The binder covers a patch of strands and loops, with a little of one helix, on an FMN-dependent dehydrogenase from Actinomycetes. It is an antibody Fv whose heavy and light chains are each numbered sequentially as shown. Nothing here is measured: all structures and binding effects are computed predictions.

Target: MPSYRTVMTITTVVPGRRPEEVEHRARSVAHLEAWDIAIVSAQPRVTARFTASDEEEARAIHERILRAVTEVADVPRSRLAAVIGGRSRYLTPWASRDS

Starting Fv: VH: EVQLVQSGAEVKKPGSSVKVSCKASGGSSSILGLSWVRQAPGQGLEWMGGIVSVFDYINYAQKFQGRVTITADESTSTAYMELSSLRSEDTAVYYCARLDITDEKTFSWGQGTLVTVSS VL: NFMLTQPHSVSESPGKTVTISCTRSSGNIGSNDVYWYQQRPGSAPTTVIYRNSNRPSGVPDRFSGSIDSSSNSASLTISGLKTEDEADYYCQSFDDSTSVWVFGGGTKLTVL

Each mutant is made from the working design, the best so far, and compared with it. The starting Fv holds that role first, though it has no reliable predicted placement on the target.

## Mutant 1

If heavy F55Y with light D96Y were built, would it beat the working design at binding? Probably not; it is predicted to fall short. The swaps add a hydroxyl in CDR-H2 and replace a CDR-L3 acid with a bulky ring. Neither design docks convincingly, so contacts cannot explain the drop.

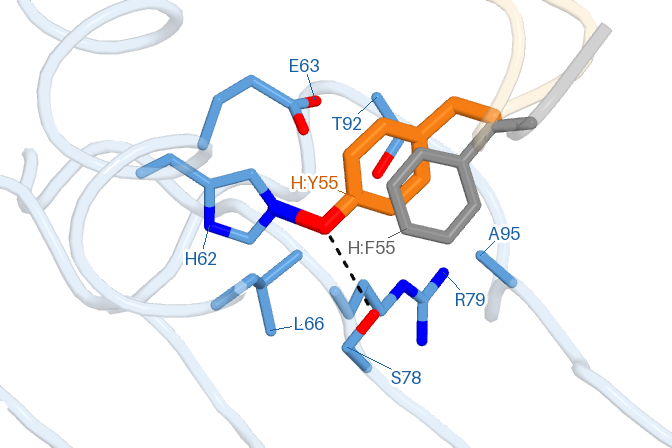
Heavy F55Y near target H62, E63 and R79, the old binder overlaid on the new pose, with the old side chain gray, the new orange and the target blue. Here and below, any dashes link polar atoms that lie close in one sampled model; some don't hold up in repeat predictions, and the text doesn't count them.

## Mutant 2

Is heavy T106D an improvement or a regression in binding? A predicted regression. Aspartate brings a negative charge to CDR-H3, but the placement stays uncertain and no partner for it can be identified.

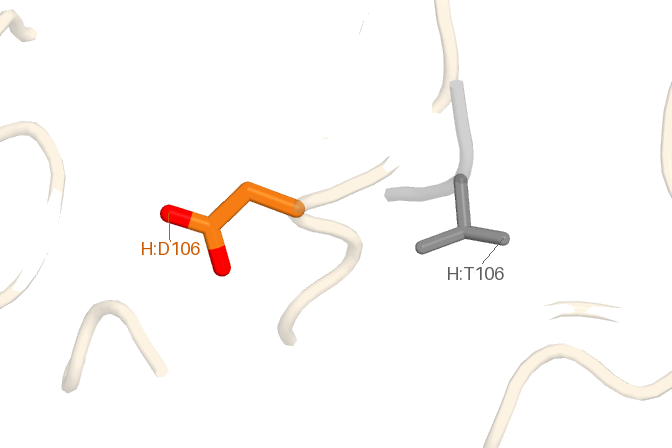
Heavy T106D in overlay, with no target residue close enough to draw.

## Mutant 3

A quick check on heavy Y57F: gain, loss or wash? About a wash, as modelled. Without its hydroxyl, this CDR-H2 ring rests against target I37 and I39, a reasonable hydrophobic match. That brings no clear advantage, so the tyrosine stays.

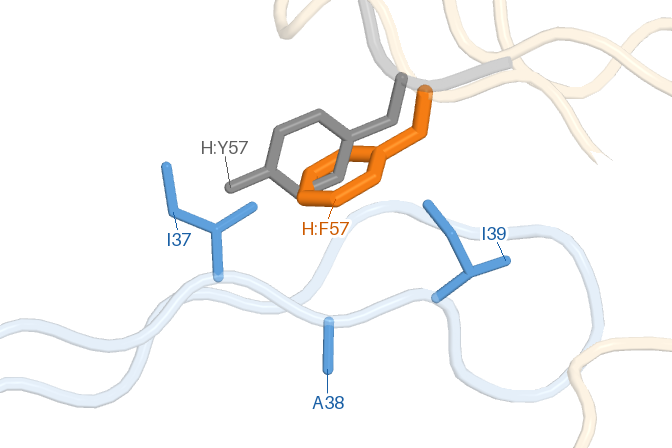
Heavy Y57F beside target I37, A38 and I39.

## Mutant 4

Would heavy G33S with heavy Y57R bind more weakly or more strongly? More weakly, the prediction says. CDR-H1 gains a small polar side chain and CDR-H2 trades a ring for a positive charge, with no trustworthy pose to show why this hurts.

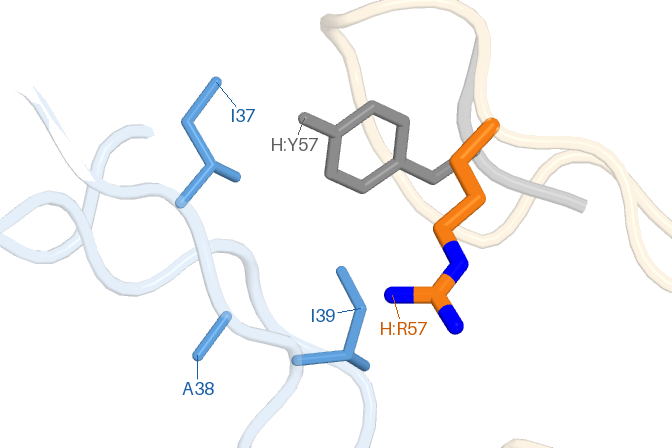
Heavy Y57R beside target I37, A38 and I39.

## Mutant 5

How do heavy F55L and light D96I alter the interaction? They diminish predicted binding. Branched hydrophobic side chains replace a CDR-H2 ring and a CDR-L3 acid. The interface remains undefined, and neither swap can be blamed alone.

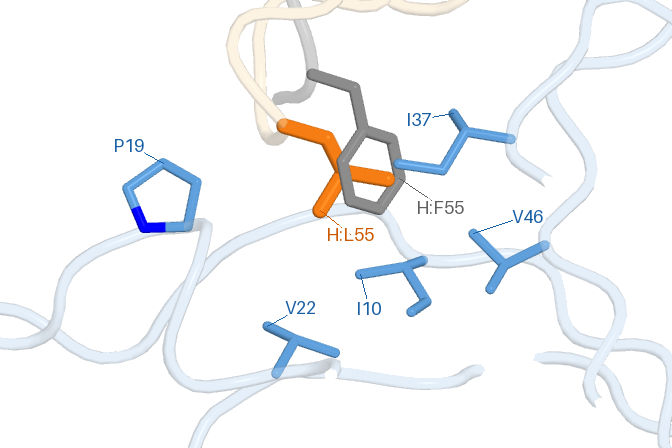
Heavy F55L among target I10, P19, I37 and V46.

## Mutant 6

Up, down or flat: binding after heavy F55V and heavy Y57M? Down, by prediction. CDR-H2 gives up two aromatic rings, which may cost packing surface, though no dependable contacts confirm it.

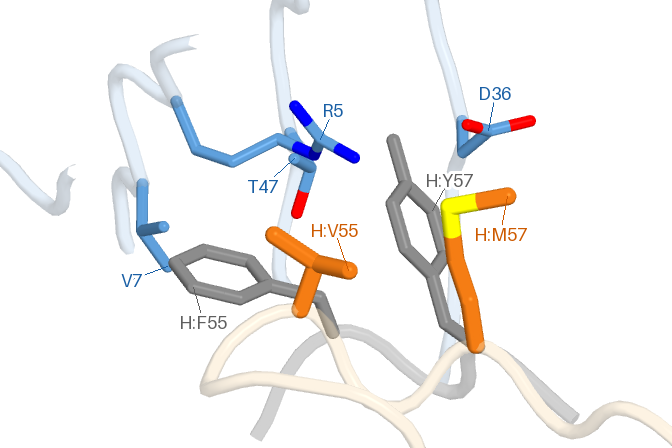
Heavy F55V and Y57M in overlay near target R5, V7, D36 and T47.

## Mutant 7

Would an Fv carrying heavy K105S and light F94L outdo the working design? Probably not; its computed binding is poorer. CDR-H3 loses a positive charge and CDR-L3 loses a ring. Without a settled pose, the cause stays open.

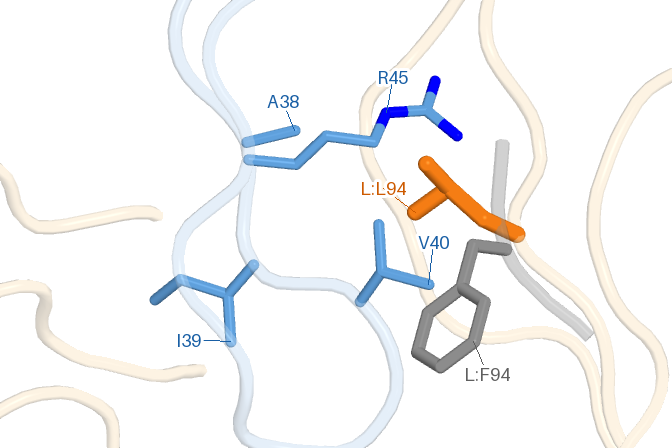
Light F94L in overlay near target A38, I39, V40 and R45.

## Mutant 8

Do heavy I101N and light D96S move binding forward or back? Back, in the prediction. A hydrophobic CDR-H3 position turns polar while CDR-L3 sheds a charge, and there are no reliable contacts to interpret.

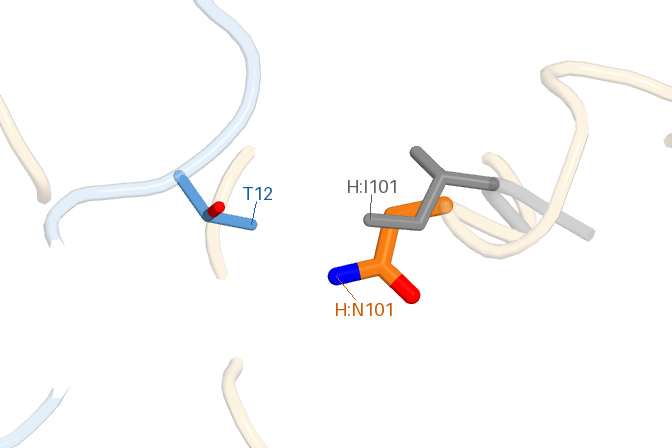
Heavy I101N in overlay near target T12.

## Mutant 9

Is heavy T102N a gain, a loss or a wash? Roughly a wash in predicted binding. One small polar residue replaces another in CDR-H3, the placement remains unresolved, and the swap is not kept.

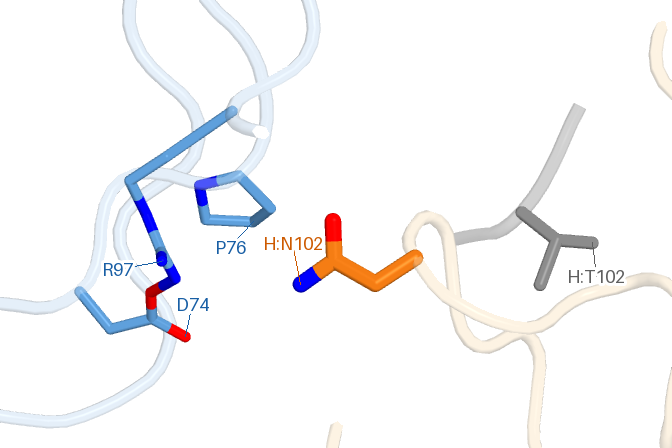
Heavy T102N beside target D74, P76 and R97.

## Mutant 10

Would heavy S30N with light F94P loosen or tighten binding? They are expected to loosen it. CDR-H1 gains an amide, and proline restricts the CDR-L3 backbone. A distorted loop is conceivable, but the pose is too uncertain to tell.

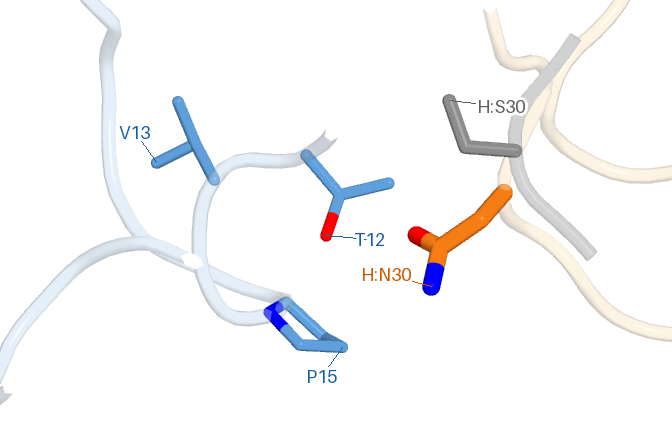
Heavy S30N in overlay near target T12, V13 and P15.

## Mutant 11

What do heavy Y57W and light F94N do to the interaction? They weaken it, as computed. The CDR-H2 ring grows while the CDR-L3 ring becomes a small amide, again without interpretable contacts. The starting Fv remains the working design.

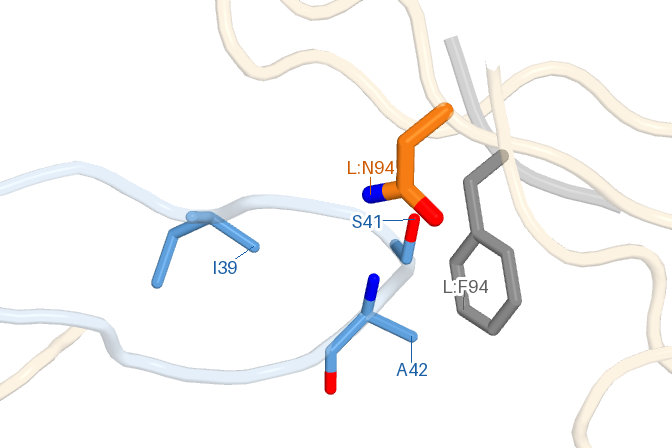
Light F94N beside target I39, S41 and A42.

## Mutant 12

After heavy L32Q and heavy I101L, is binding up, down or flat? Up, by a large predicted margin. The Fv now takes a defined position. In CDR-H3, heavy L101 nestles against target T11, Q43 and P44 and makes a backbone hydrogen bond to target R77. In CDR-H1, heavy Q32 only grazes target T11.

Leucine branches farther from the backbone than isoleucine, which may let it fit this spot better. The swaps arrive together, however, so neither earns the credit alone. Both enter the working design.

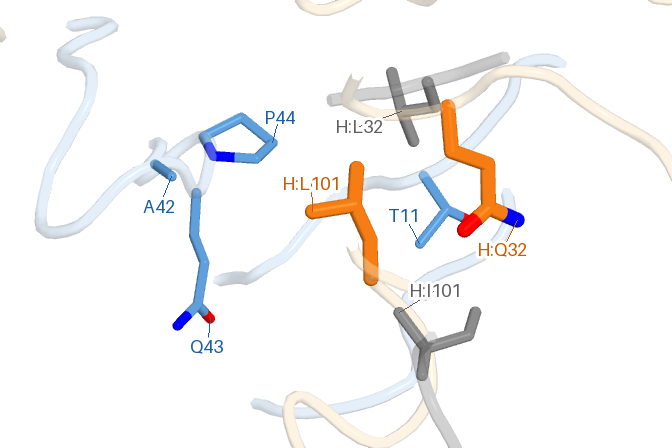
Heavy I101L and L32Q in overlay near target T11, A42, Q43 and P44.

## Mutant 13

If heavy S29N with heavy T102P were built, would it beat the working design? Probably not; it is predicted to fall far short. Beforehand, heavy S29 in CDR-H1 has no lasting target contact, while heavy T102 in CDR-H3 makes a backbone hydrogen bond to target R77. Afterward, the Fv no longer docks reliably.

Proline lacks a backbone amide hydrogen and limits loop shape, so it plausibly disturbs the stretch beside heavy L101. A contribution from heavy S29N cannot be excluded.

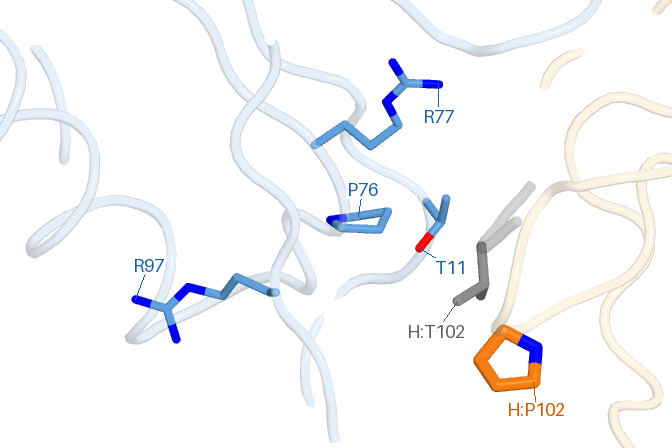
Heavy T102P beside target T11, P76, R77 and R97.

## Mutant 14

Would heavy G33S with heavy Y57R make the working design bind more weakly or more strongly? More strongly, the prediction says. Heavy G33 has no consistent contact, whereas serine hydrogen-bonds to the backbone of target A42. Heavy Y57 lies against target I39; arginine keeps that contact, adds packing with target I37 and hydrogen-bonds to that residue's backbone.

Arginine seems suited here because its long stem can cover hydrophobic side chains while its tip donates a hydrogen bond. The same pair lowers predicted binding in mutant 4, so its benefit appears to depend on the swaps from mutant 12. Both new swaps are carried forward.

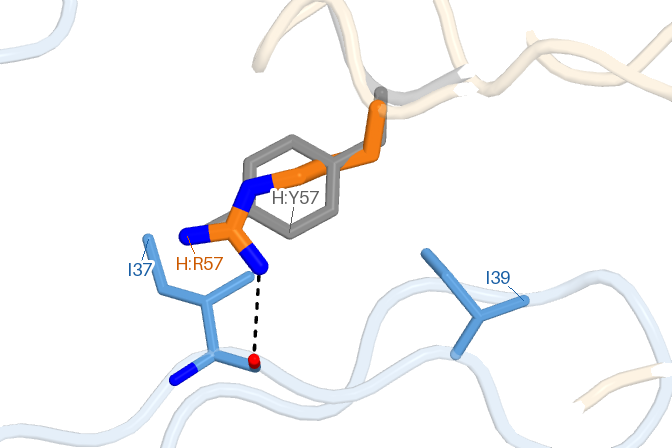
Heavy Y57R beside target I37 and I39.

## Mutant 15

How do heavy S33M and heavy R57K change the interaction? They diminish modelled binding. Methionine touches target A42 without serine's hydrogen bond. Lysine keeps target I39 but loses both the packing and the bond at target I37, suggesting that charge alone does not replace arginine's reach and shape.

Elsewhere, heavy F55 leaves target I10 and P19, and heavy T102 loses its bond to target R77. Heavy S30 gains contact with target T12, but heavy K105 approaches target R77, a potentially repulsive pairing. The cost may be spread over several of these changes.

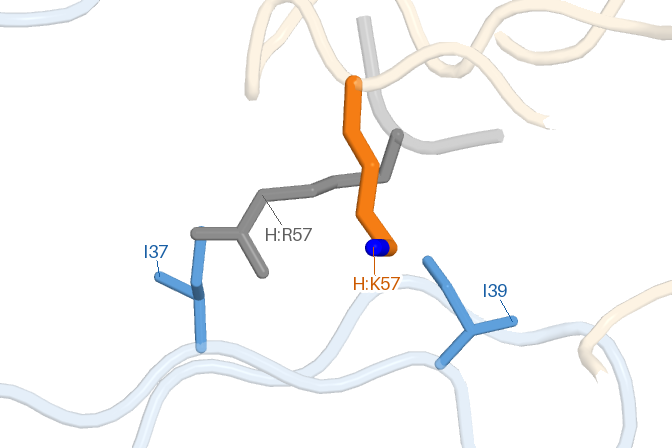
Heavy R57K beside target I37 and I39.

## Mutant 16

Up, down or flat: binding after light S99A? Up, as computed. This CDR-L3 serine hydrogen-bonds to the backbone of target I39, and alanine packs against that residue instead. A hydroxyl must shed water to enter an interface, and its bond here may not repay that cost. This single swap joins the working design.

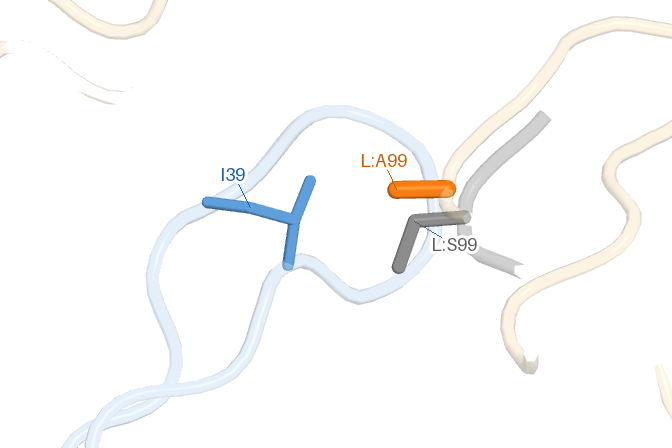
Light S99A beside target I39.

## Mutant 17

A quick check on light F94Y: gain, loss or wash? A predicted loss. The CDR-L3 phenylalanine sits against target S41, and tyrosine reaches target A42 as well. Meanwhile, heavy F107 loses contact with target A42, and light A99 with target I39. The added hydroxyl may crowd the site and displace useful packing, so phenylalanine stays.

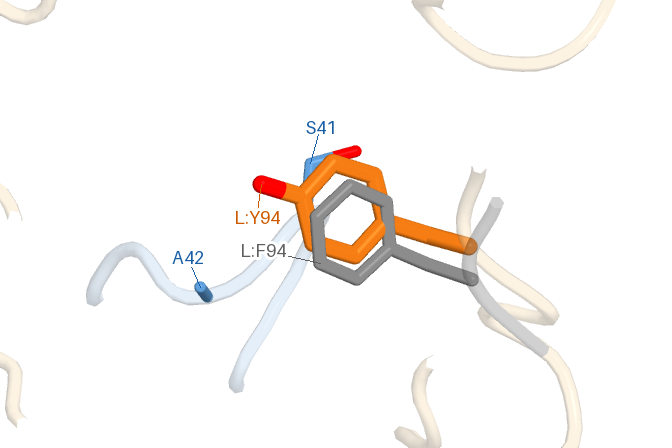
Light F94Y beside target S41 and A42.

## Mutant 18

Would heavy S33Y with heavy T102S bind more weakly or more strongly? Far more weakly, by prediction. Tyrosine leans on target A42 but forfeits the hydrogen bond to its backbone. Heavy T102 by now only brushes target T11, D74, P76, R77 and R97; serine retains faint contact with just T11 and R77.

Packing also disappears between heavy R57 and target I39, heavy L99 and target Q43, and heavy F107 and target A42. A bulky ring may wedge the surfaces apart, although the two swaps are not tested separately.

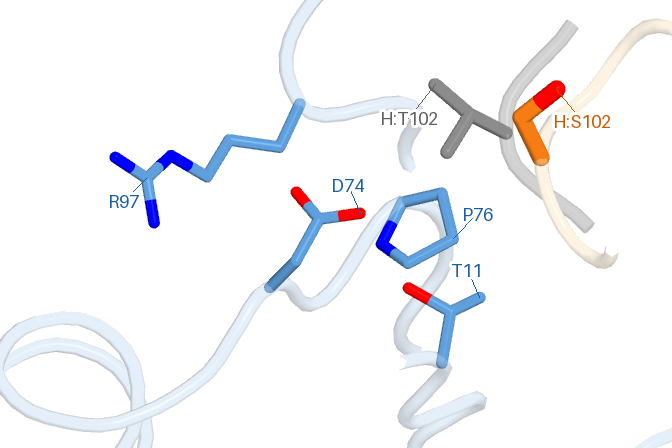
Heavy T102S beside target T11, D74, P76 and R97.

## What this target wants

The best design overall is mutant 16, which carries heavy L32Q, G33S, Y57R and I101L with light S99A. Its interface is confidently modelled, and its predicted binding is far better than that of the starting Fv.

Final Fv: VH: EVQLVQSGAEVKKPGSSVKVSCKASGGSSSIQSLSWVRQAPGQGLEWMGGIVSVFDRINYAQKFQGRVTITADESTSTAYMELSSLRSEDTAVYYCARLDLTDEKTFSWGQGTLVTVSS VL: NFMLTQPHSVSESPGKTVTISCTRSSGNIGSNDVYWYQQRPGSAPTTVIYRNSNRPSGVPDRFSGSIDSSSNSASLTISGLKTEDEADYYCQSFDDSTAVWVFGGGTKLTVL

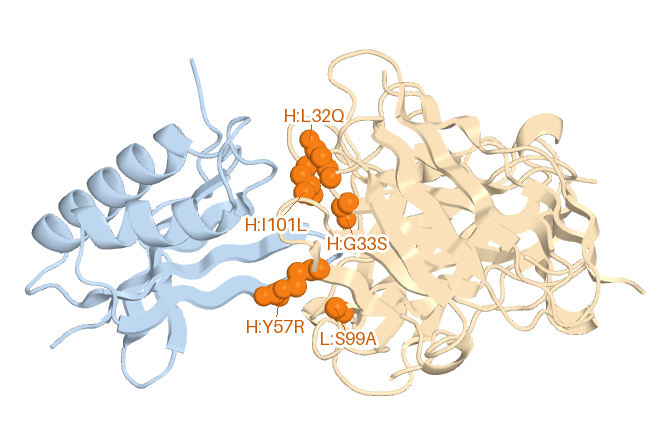
The whole final complex, with the target pale blue, the binder pale orange and side chains that differ from the start as orange spheres.

The predictions favor broad hydrophobic packing. In CDR-H2, the heavy F55 ring meets target I10, P19, I37, P44 and V46, flanked by heavy V52 and V54. In CDR-H3, heavy L101 covers target T11, Q43 and P44 and bonds through its backbone to target R77, while heavy L99 and F107 meet target Q43 and A42, respectively. Leucine at heavy 101 is supported only together with glutamine at heavy 32.

They also favor side chains that hydrogen-bond to the target's backbone: a small serine at heavy 33 for target A42, arginine at heavy 57 for target I37, and the original light D96 for target S41. At light 99, however, alanine against target I39 does better than a hydrogen-bonding serine, and light 94 does better as phenylalanine than as tyrosine.

The predictions thus argue against hydroxyls at those two light positions. With less certainty, because the swaps come in pairs, they also discourage bulk at heavy 33, lysine at heavy 57 and proline at heavy 102.